Designing an antibody Fv against a LuxR-type HTH domain

The target is an HTH luxR-type domain-containing protein from Hyphomicrobiales, and the binder is an antibody Fv with a heavy chain (HC) and a light chain (LC).

Target sequence: MSCAEGCAMNHADRPSRIPLTRTELKCLRYVAQGWSDDEIGRSLILSRQEVESVLTNTINKLGTPNRSAAVAKADRLGLFSESLSGNPYPEATDHKKWS
Starting design: VH: QVQLVQSGAEVKKPGSSVKVSCKASGGTFSDYFMIWVRQAPGQGLEWMGRINGLILMTNYAQKFQGRVTITADKSTTTAYMELSSLRSEDTAVYYCARADLDEPDKGILDWGQGTLVTVSS VL: DIQMTQSPSTLSASVGDRVTITCRASQSISDYLAWYQQKPGKAPKLLIYKASNLHSGVPSRFSGSGSGTEFTLTISSLQPDDFATYYCQQLYSTPWTFGQGTKLEIK

Backbone model:
């Protein structure tokens, strides 16, 4: 926290903070890559229902109406930038031909 | 330092229920699966079920479906496993364990000390 | 449910021996397999994840290989600390079933 002296604010009181868990961010990143809920569930060993619940939680935390809006907002906020390594997610490519 | 500390040993009568607790310290509860595995005396490991620490949804092994209930309290970082309609073959050490939710293929990283449940007929 | 079958159930060996334990899945599990070591009265400890990756702090004499339905755990030169029971576990789909175990005994 850069405001160490006169700031009464704590993490619980920051209304603009959007603290996605590692799993929430990873699921949303897979949605941004065009993965189906089945493909996400295979990669994270989650049921389809669990994937839907994680993404619903993520959409709500971001204050957006749907997955597309959540992806767009996460991109605008730079939430994906640390995930832009050169290491693609091979589980998605194992089942499909991609060009 | 991750620690999983379980409740103490129990002696139960057939037909009753047992509820074992598992307090997790270290890390963020919403980052993990909490898993229950049992081991009867002289026998192998048997996966019972898990709870997703983020969304609190459960998956159970079919063998235990209808008798096991796994719950968690995020505020106390504690998972619970309740097994009902106990029989003598439920005598076992019950382990809680933890796996990363976002990297579950890395296996079970942390195990509790185990809780002996003895069902005497 | 995916059944996991280990062989042998019991293995007798001497310090310095090379030992191999196998694990067979009833259907393909890709490389979603972990190996655990358990000593009497203790909780299991992770050795190998994703079929072939050593968990942090595991001695390099342990190695894992395989994919699909056939997997092996190898100890290249058996040490006294290695006498224990070993379990494989599939993490491909729930329930995350274990093999029945392989007890490694001193000859």
């Amino acid at each position: 926290m850069s405001c160490a002296e006169g700031c009464a604010m704590n993490h619980a009181d920051r209304p603009s903070r959007i603290p996605l868990t590692r799993t929430e961010l990873k699921c949303l990143r897979y949605v941004a890559q065009g993965w189906s809920d089945d493909e996400i569930g295979r990669s994270l060993i989650l049921s389809r229902q669990e994937v839907e619940s994680v993404l619903t939680n993520t959409i709500n935390k971001l204050g957006t109406p749907n997955r597309s809006a959540a992806v767009a907002k996460a991109d605008r906020l730079g939430l994906f930038s640390e995930s832009l390594s050169g290491n693609p997610y091979p589980e998605a490519t194992d089942h499909k031909k991609w060009s | 330092q991750v620690q999983l500390v379980q409740s103490g040993a129990e002696v139960k009568k057939p037909g009753s229920s047992v509820k074992v607790s598992c307090k997790a310290s270290g890390g963020t509860f919403s980052d993990y699966f909490m898993i229950w595995v049992r081991q009867a005396p002289g026998q192998g490991l048997e996966w019972m079920g898990r709870i997703n620490g983020l969304i609190l949804m459960t998956n159970y092994a079919q063998k235990f479906q209808g008798r096991v209930t796994i719950t968690a309290d995020k505020s106390t970082t504690t998972a619970y496993m309740e097994l009902s309609s106990l029989r003598s073959e439920d005598t076992a050490v019950y382990y809680c364990a933890r796996a990363d939710l976002d990297e579950p293929d890395k296996g079970i990283l942390d195990w509790g000390q185990g809780t002996l449940v003895t069902v005497s007929s | 449910d995916i059944q996991m079958t280990q062989s042998p159930s019991t293995l007798s060996a001497s310090v310095g021996d090379r030992v191999t334990i196998t694990c067979r899945a009833s259907q393909s599990i890709s490389d979603y397999l972990a190996w655990y070591q358990q000593k009497p009265g203790k909780a299991p400890k992770l050795l190998i994840y994703k079929a072939s990756n050593l968990h942090s702090g595991v001695p390099s004499r342990f190695s894992g290989s395989g994919s699909g339905t056939e997997f092996t755990l190898t100890i290249s030169s058996l040490q006294p600390d290695d006498f224990a029971t070993y379990y494989c576990q599939q993490l491909y789909s729930t329930p995350w079933t274990f093999g029945q175990g392989t007890k490694l005994e001193i000859k």

Residues are numbered sequentially along each chain. Domains of this family typically bind DNA. The site combines helix residues, including Arg22, Glu24, Arg42, Glu50 and Val54, with a loop carrying Ile45 and Leu46. It therefore offers both charge and grease. In the starting model, HC Asp31, Asp100 and Asp102 pair with the target's Arg22, HC Arg50 pairs with its Glu50, and HC Leu54 and Ile55 cover its Val54.

Both the structures and the effects on binding are computed, not measured in a lab. Each mutant is compared with the parent sequence, the best design so far, and replaces it only if predicted to bind better.

1. What happens when HC Pro104 to Gln (CDR-H3) is paired with LC Tyr92 to Phe (CDR-L3)? Result: the mutant is predicted to diminish binding greatly. Pro104 packs against the target's Leu44 and Ile45; Gln104 hydrogen-bonds to their backbones but packs only on Ile45. Residue 92 loses its packing and its own backbone's hydrogen bond to the target's Arg42. Polar Gln probably suits the greasy patch less well, though the two swaps can't be separated.

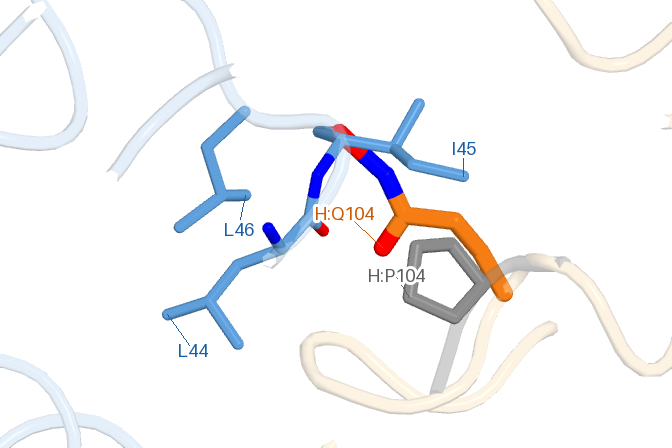
HC Pro104 to Gln, with the old side chain gray, the new one orange, and the target's Leu44, Ile45 and Leu46 blue. Each close-up shows one of several predicted models, with close polar atoms joined by dashes; the text counts only contacts that most of the models share.

2. Can HC Asp102 to Leu (CDR-H3) and LC Tyr32 to Asp (CDR-L1) improve the parent sequence? Result: affinity is expected to be sharply reduced. Asp102 has a salt bridge with the target's Arg22 and a backbone hydrogen bond to its Lys26. Leu102 only packs, while Asp32 loses Tyr32's packing on Ile45. The pose also shifts. Leu cannot replace a negative charge beside Arg22, which may be part of the problem.

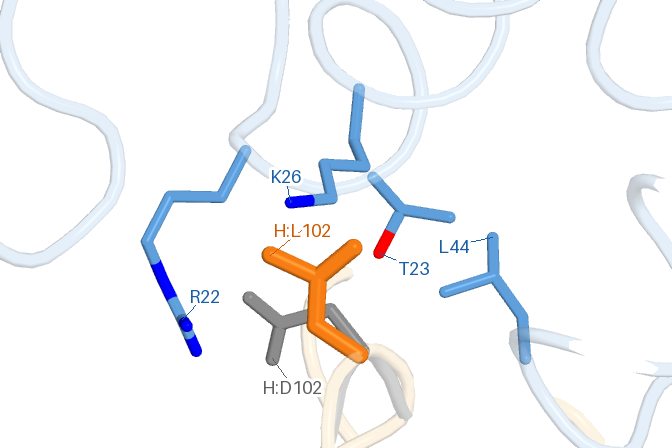
HC Asp102 to Leu, near the target's Arg22, Thr23, Lys26 and Leu44.

3. How does the parent sequence take two trims, HC Leu54 to Val (CDR-H2) and LC Leu91 to Val (CDR-L3)? Result: this mutant is predicted to diminish binding by a wide margin. Leu54 packs on the target's Thr23, Glu24 and Val54, while Leu91 only grazes Ile45. The mutant's modelled placement is unreliable, so its new contacts can't be read. Shorter Val54 may cover less of the target.

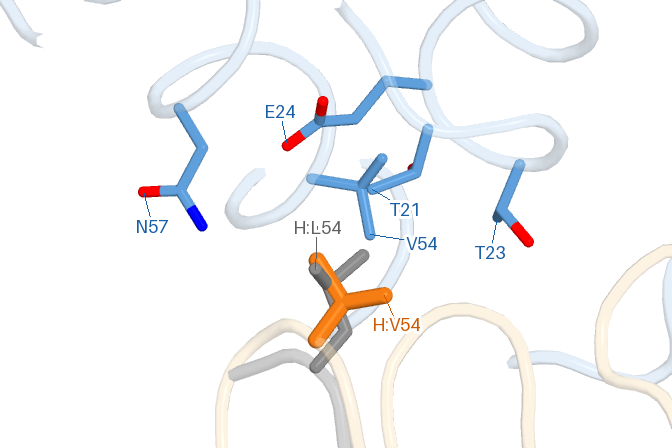
HC Leu54 to Val, near the target's Thr23, Glu24 and Val54.

4. What do LC Lys50 to Asn (CDR-L2) and LC Tyr92 to Leu (CDR-L3) do? Result: the mutant is expected to reduce affinity. Residue 50 has no steady contact in either version. Tyr92 packs on the target's Arg42 and hydrogen-bonds to it through its backbone; Leu92 has neither contact and merely grazes Ile45. Losing the aromatic ring may hurt, but Lys50's share remains untested.

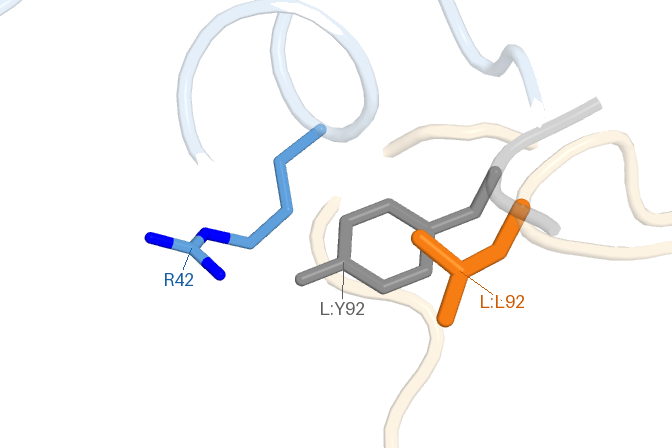
LC Tyr92 to Leu, beside the target's Arg42.

5. Would HC Leu54 to Arg and HC Ile55 to His, neighbours in CDR-H2, suit the target's helices? Result: a large drop in binding is predicted. Leu54 packs on the target's Thr23, Glu24 and Val54, and Ile55 on its Glu50, Ser53 and Val54. No dependable pose emerges for the mutant. Both swaps put polar groups where greasy ones covered Val54, a likely mismatch.

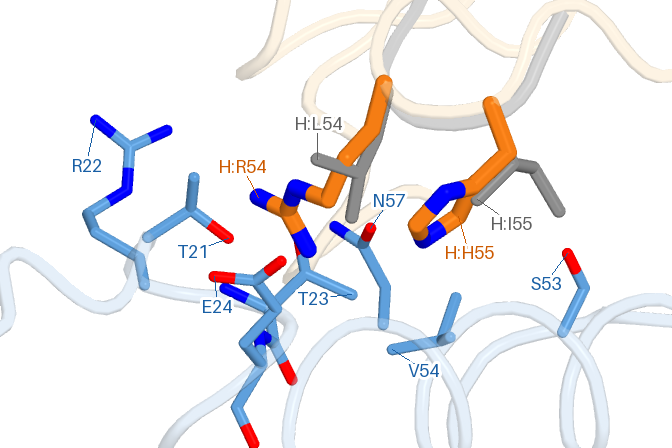
HC Leu54 to Arg and HC Ile55 to His, near the target's Thr23, Glu24, Ser53 and Val54.

6. What if HC Asp31 to Gly (CDR-H1) joins HC Ile55 to Leu and HC Met57 to Arg (both CDR-H2)? Result: the mutant is expected to reduce affinity severely. Asp31 has a salt bridge with the target's Arg22, Ile55 packs on Glu50, Ser53 and Val54, and Met57 on Gln49 and Glu50. The new placement can't be trusted. Gly31 has no charge to offer Arg22, a plausible cost, but the three swaps remain entangled.

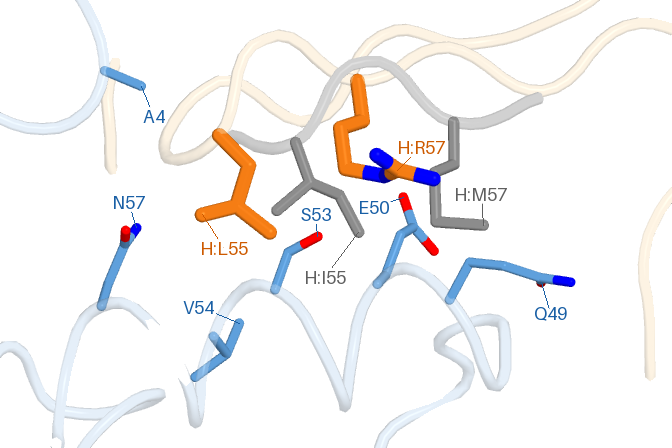
HC Ile55 to Leu and HC Met57 to Arg, near the target's Gln49, Glu50, Ser53 and Val54.

7. Can CDR-H1 be reworked with HC Ser30 to Phe, HC Asp31 to Gln and HC Phe33 to Val? Result: the mutant is predicted to diminish binding. Phe30 gains packing on the target's Thr21. However, Gln31 loses the salt bridge with Arg22, Val33 loses Phe33's packing on Leu46, and HC Asp100 drops its own salt bridge with Arg22. The new packing probably doesn't repay the lost charge pairing.

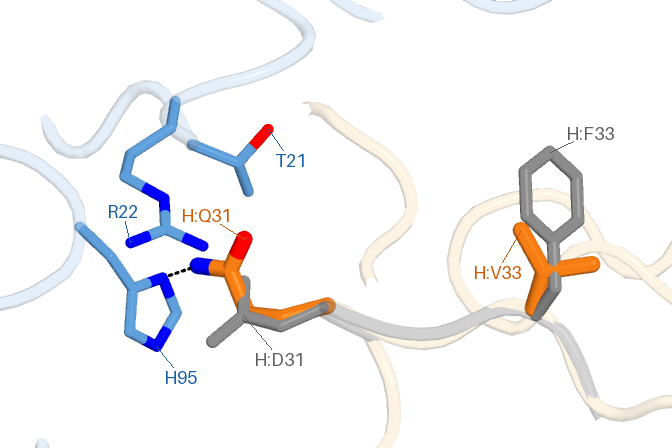
HC Asp31 to Gln and HC Phe33 to Val, near the target's Thr21, Arg22 and His95.

8. How do HC Asp31 to Asn (CDR-H1), HC Leu54 to Glu (CDR-H2) and LC Tyr92 to His (CDR-L3) fare together? Result: affinity is expected to fall steeply. In the parent sequence, these positions meet the target's Arg22, the Thr23-Glu24-Val54 surface and Arg42, respectively. The mutant's pose is too uncertain to compare. Glu54 would bring a negative charge towards the target's Glu24, so repulsion is a reasonable suspicion.

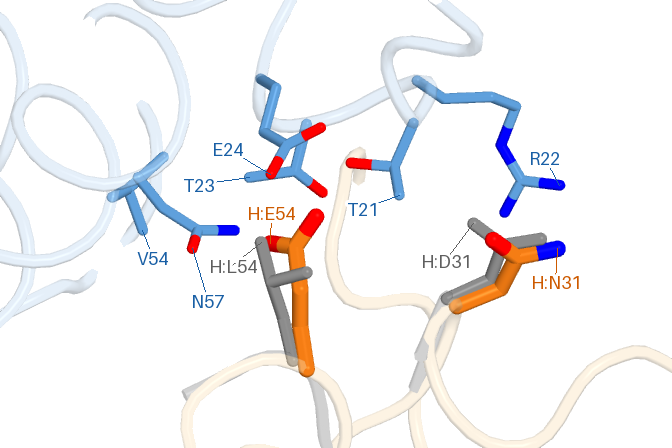
HC Leu54 to Glu and HC Asp31 to Asn, near the target's Arg22, Thr23, Glu24 and Val54.

9. Is there room for HC Asn59 to Leu (CDR-H2) and HC Leu101 to Tyr (CDR-H3)? Result: the mutant is predicted to diminish binding substantially. Asn59 just grazes the target's Glu50, and Leu101 packs on its Thr23. The model gives no trustworthy position for the replacements. Tyr is bulkier than Leu and may fit poorly, but Leu59 could also contribute.

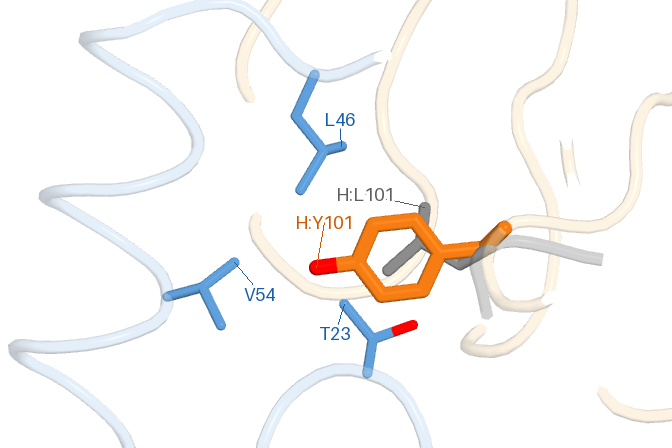
HC Leu101 to Tyr, near the target's Thr23, Leu46 and Val54.

10. Can the parent sequence spare its larger side chains at HC Arg50 to Asn (CDR-H2) and HC Leu101 to Ser (CDR-H3)? Result: a severe loss of affinity is expected. Arg50's side chain hydrogen-bonds to the backbone of the target's Ile45 and has a salt bridge with its Glu50; Leu101 packs on Thr23. The mutant has no well-defined pose. Neutral Asn cannot keep the salt bridge, a likely contributor.

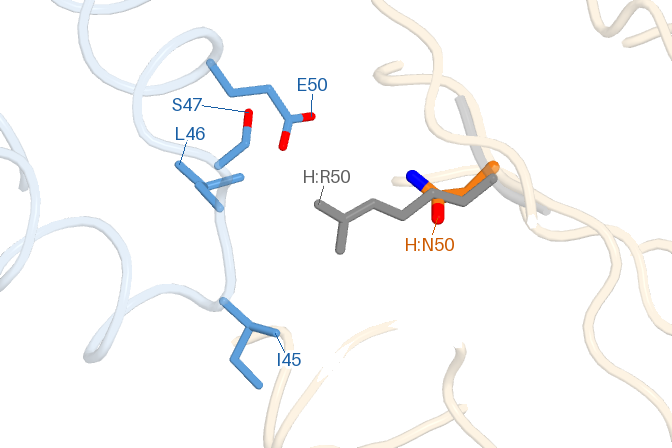
HC Arg50 to Asn, near the target's Ile45, Leu46, Ser47 and Glu50.

11. What do HC Phe33 to Pro (CDR-H1) and HC Leu54 to Ile (CDR-H2) do? Result: the mutant is predicted to diminish binding heavily. Phe33 packs on the target's Leu46, and Leu54 on its Thr23, Glu24 and Val54. The new model is too unsure to show what replaces them. Ile is as greasy as Leu, so lost greasiness at 54 can't be the reason; Pro33's missing aromatic ring may be.

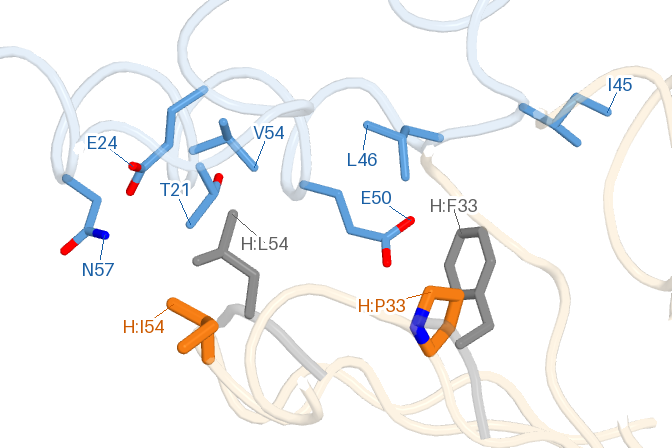
HC Leu54 to Ile and HC Phe33 to Pro, near the target's Glu24, Leu46 and Val54.

12. What follows from HC Ala99 to Ser (CDR-H3) and LC Trp96 to Gln (CDR-L3)? Result: the mutant is predicted to boost binding, and both swaps carry forward. Residue 99 has no steady target contact before or after. Trp96 packs on the target's Ile45, while Gln96 only skims it. The contacts don't explain the gain, but they suggest that Trp96's packing is dispensable here.

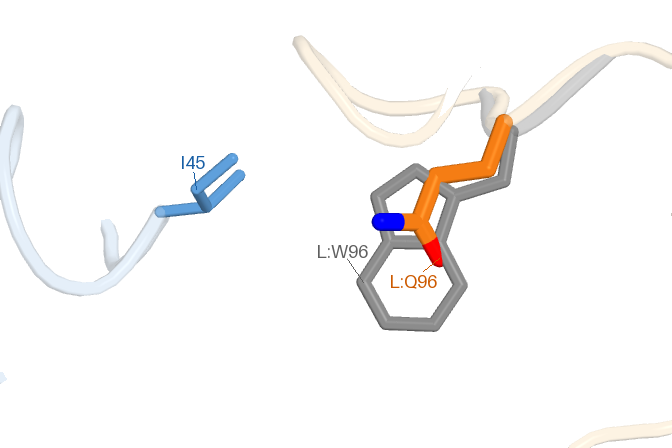
LC Trp96 to Gln, beside the target's Ile45.

13. Does the new parent sequence accept HC Leu54 to Ala (CDR-H2) with HC Asp102 to Ser and HC Pro104 to Leu (both CDR-H3)? Result: affinity is expected to drop markedly. Leu54 packs on the target's Glu24 and Val54, Asp102 has a salt bridge with Arg22, and Pro104 packs on Leu44 and Ile45. The mutant's pose is unreliable. Ala's small side chain offers little to pack, one possible cause among three swaps.

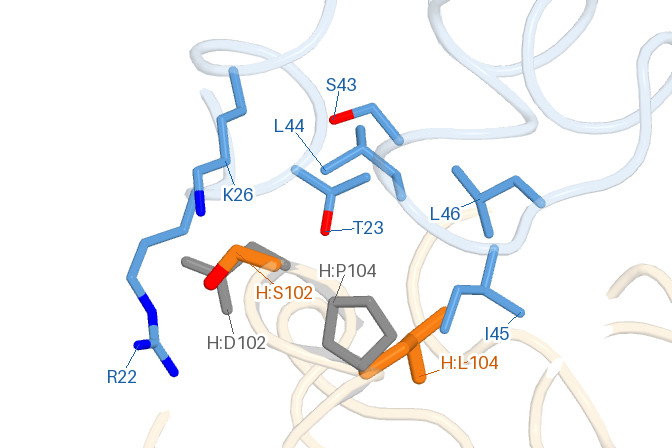
HC Asp102 to Ser and HC Pro104 to Leu, near the target's Arg22, Lys26, Leu44 and Ile45.

14. What if HC Pro104 to Leu (CDR-H3) comes with LC Tyr32 to Pro (CDR-L1) and LC Ser93 to Asp (CDR-L3)? Result: the mutant is predicted to diminish binding strongly. Leu104 keeps packing on the target's Ile45 but loses Leu44. Pro32 still packs on Ile45, and Asp93 loses Ser93's light touch there. The pose shifts, with HC Phe33 now packing on Glu50 and HC Asp102 pairing with Lys26. These gains evidently don't compensate in the prediction.

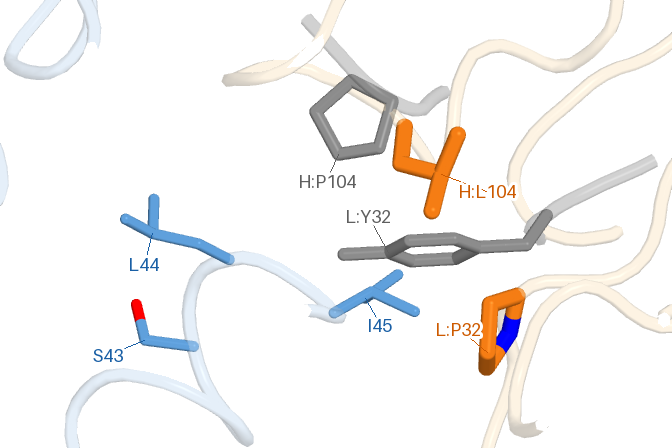
HC Pro104 to Leu and LC Tyr32 to Pro, near the target's Ser43, Leu44 and Ile45.

15. Do the conservative swaps HC Ser30 to Asn (CDR-H1) and HC Glu103 to Asp (CDR-H3) matter? Result: the mutant is expected to reduce affinity. Residue 30 lightly touches the target's Thr21 in both versions, and residue 103 has no steady contact in either. The listed contacts leave the loss unexplained.

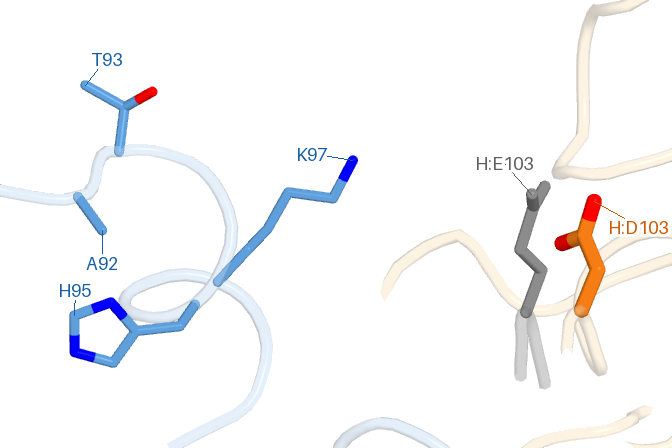
HC Glu103 to Asp, near the target's Ala92, Thr93, His95 and Lys97.

16. How does the parent sequence respond to HC Ile55 to Val (CDR-H2) plus HC Asp102 to Ser (CDR-H3)? Result: the mutant is predicted to boost binding, and both swaps are kept. Val55 still packs on the target's Ser53 and Val54 but not Glu50. Ser102 trades the salt bridge with Arg22 for a hydrogen bond, keeping its packing and its backbone bond to Lys26. HC Leu54 regains packing on Thr23. Small, polar Ser can evidently serve beside Arg22, though neither swap is isolated.

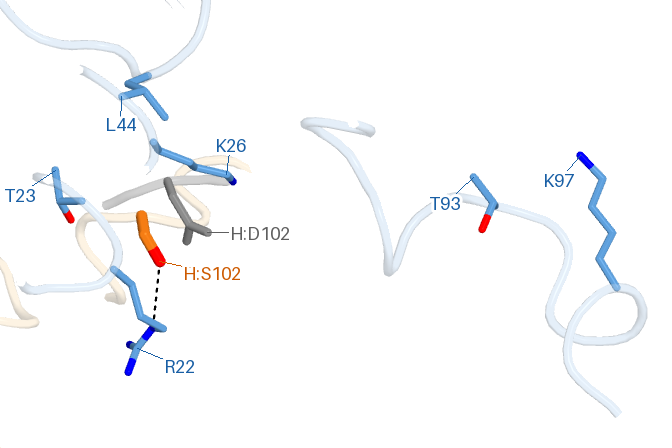
HC Asp102 to Ser, near the target's Arg22, Thr23, Lys26 and Leu44.

17. Can HC Val55 to Asn (CDR-H2), HC Asp100 to Glu and HC Pro104 to Met (both CDR-H3) add anything? Result: a large loss of affinity is expected. Val55 packs on the target's Ser53 and Val54, Asp100 has a salt bridge with Arg22, and Pro104 packs on Leu44 and Ile45. No firm pose is available for comparison. Polar Asn55 may suit Val54 poorly, but the other swaps could matter as much.

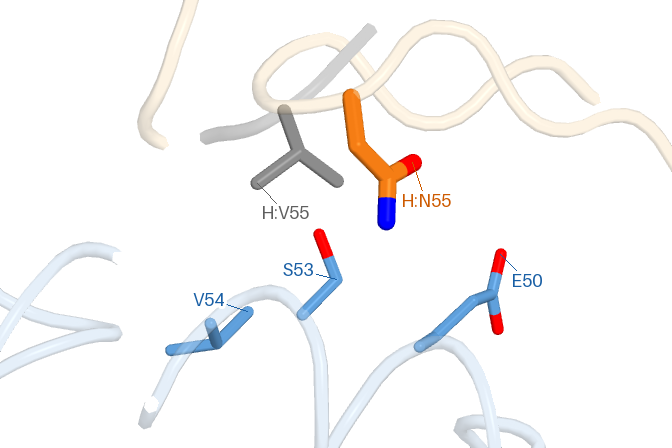
HC Val55 to Asn, near the target's Glu50, Ser53 and Val54.

18. What is the effect of HC Ser102 to Asp (CDR-H3) with LC Tyr92 to Trp and LC Pro95 to Arg (both CDR-L3)? Result: the mutant is predicted to enhance affinity, and all three swaps are carried forward. Asp102 restores the salt bridge with the target's Arg22. Tyr92 only skims Ile45 in this parent, whereas Trp92 packs on Arg42 and hydrogen-bonds to it through its backbone. The pose shifts: LC Tyr32 and Thr94 gain contacts, HC Asp100 loses its salt bridge, and residue 95 touches nothing steadily. Restored charge pairing may help, but the credit is shared.

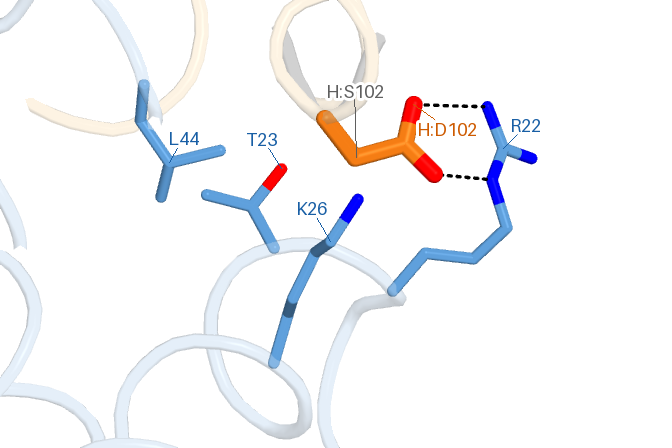
HC Ser102 to Asp, near the target's Arg22, Thr23, Lys26 and Leu44.

This last mutant is the overall best, predicted to bind far better than the starting design.

Final design: VH: QVQLVQSGAEVKKPGSSVKVSCKASGGTFSDYFMIWVRQAPGQGLEWMGRINGLVLMTNYAQKFQGRVTITADKSTTTAYMELSSLRSEDTAVYYCARSDLDEPDKGILDWGQGTLVTVSS VL: DIQMTQSPSTLSASVGDRVTITCRASQSISDYLAWYQQKPGKAPKLLIYKASNLHSGVPSRFSGSGSGTEFTLTISSLQPDDFATYYCQQLWSTRQTFGQGTKLEIK

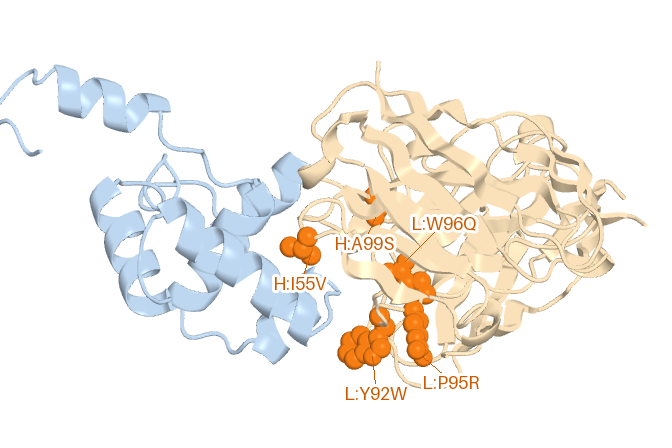
The whole final complex, with the target pale blue, the binder pale orange, and side chains that differ from the start as orange spheres.

What this target wants from a binder

Every mutant combines swaps, so these lessons are patterns in the predictions, not proof about single residues.

The target's Arg22 favors acidic partners. HC Asp31 stays throughout, and every mutant replacing it loses. At HC 102, Asp serves well and Ser can work in the right company, while Leu appears only in a losing mutant. Across the site, HC Arg50 answers the target's Glu50, and its one replacement, Asn, also comes with a loss.

The greasy positions look particular about shape. HC 54 favors Leu: Val, Ile, Ala, Arg and Glu all occur in heavily losing mutants. HC 55 accepts Ile or Val, but His, Asn and even Leu accompany losses. HC Pro104, against Leu44 and Ile45, has no successful substitute among Gln, Leu and Met. HC Phe33 and Leu101 are also best kept.

On the light chain, position 92 favors Tyr or Trp beside the target's Arg42; Phe, Leu and His all appear in losing mutants. Tyr32 is worth keeping, while position 96 doesn't need Trp.

The predictions therefore favor keeping acids near Arg22, a base near Glu50, and fitted greasy side chains between them. They advise against putting charge at HC 54, or assuming that a similar side chain will do.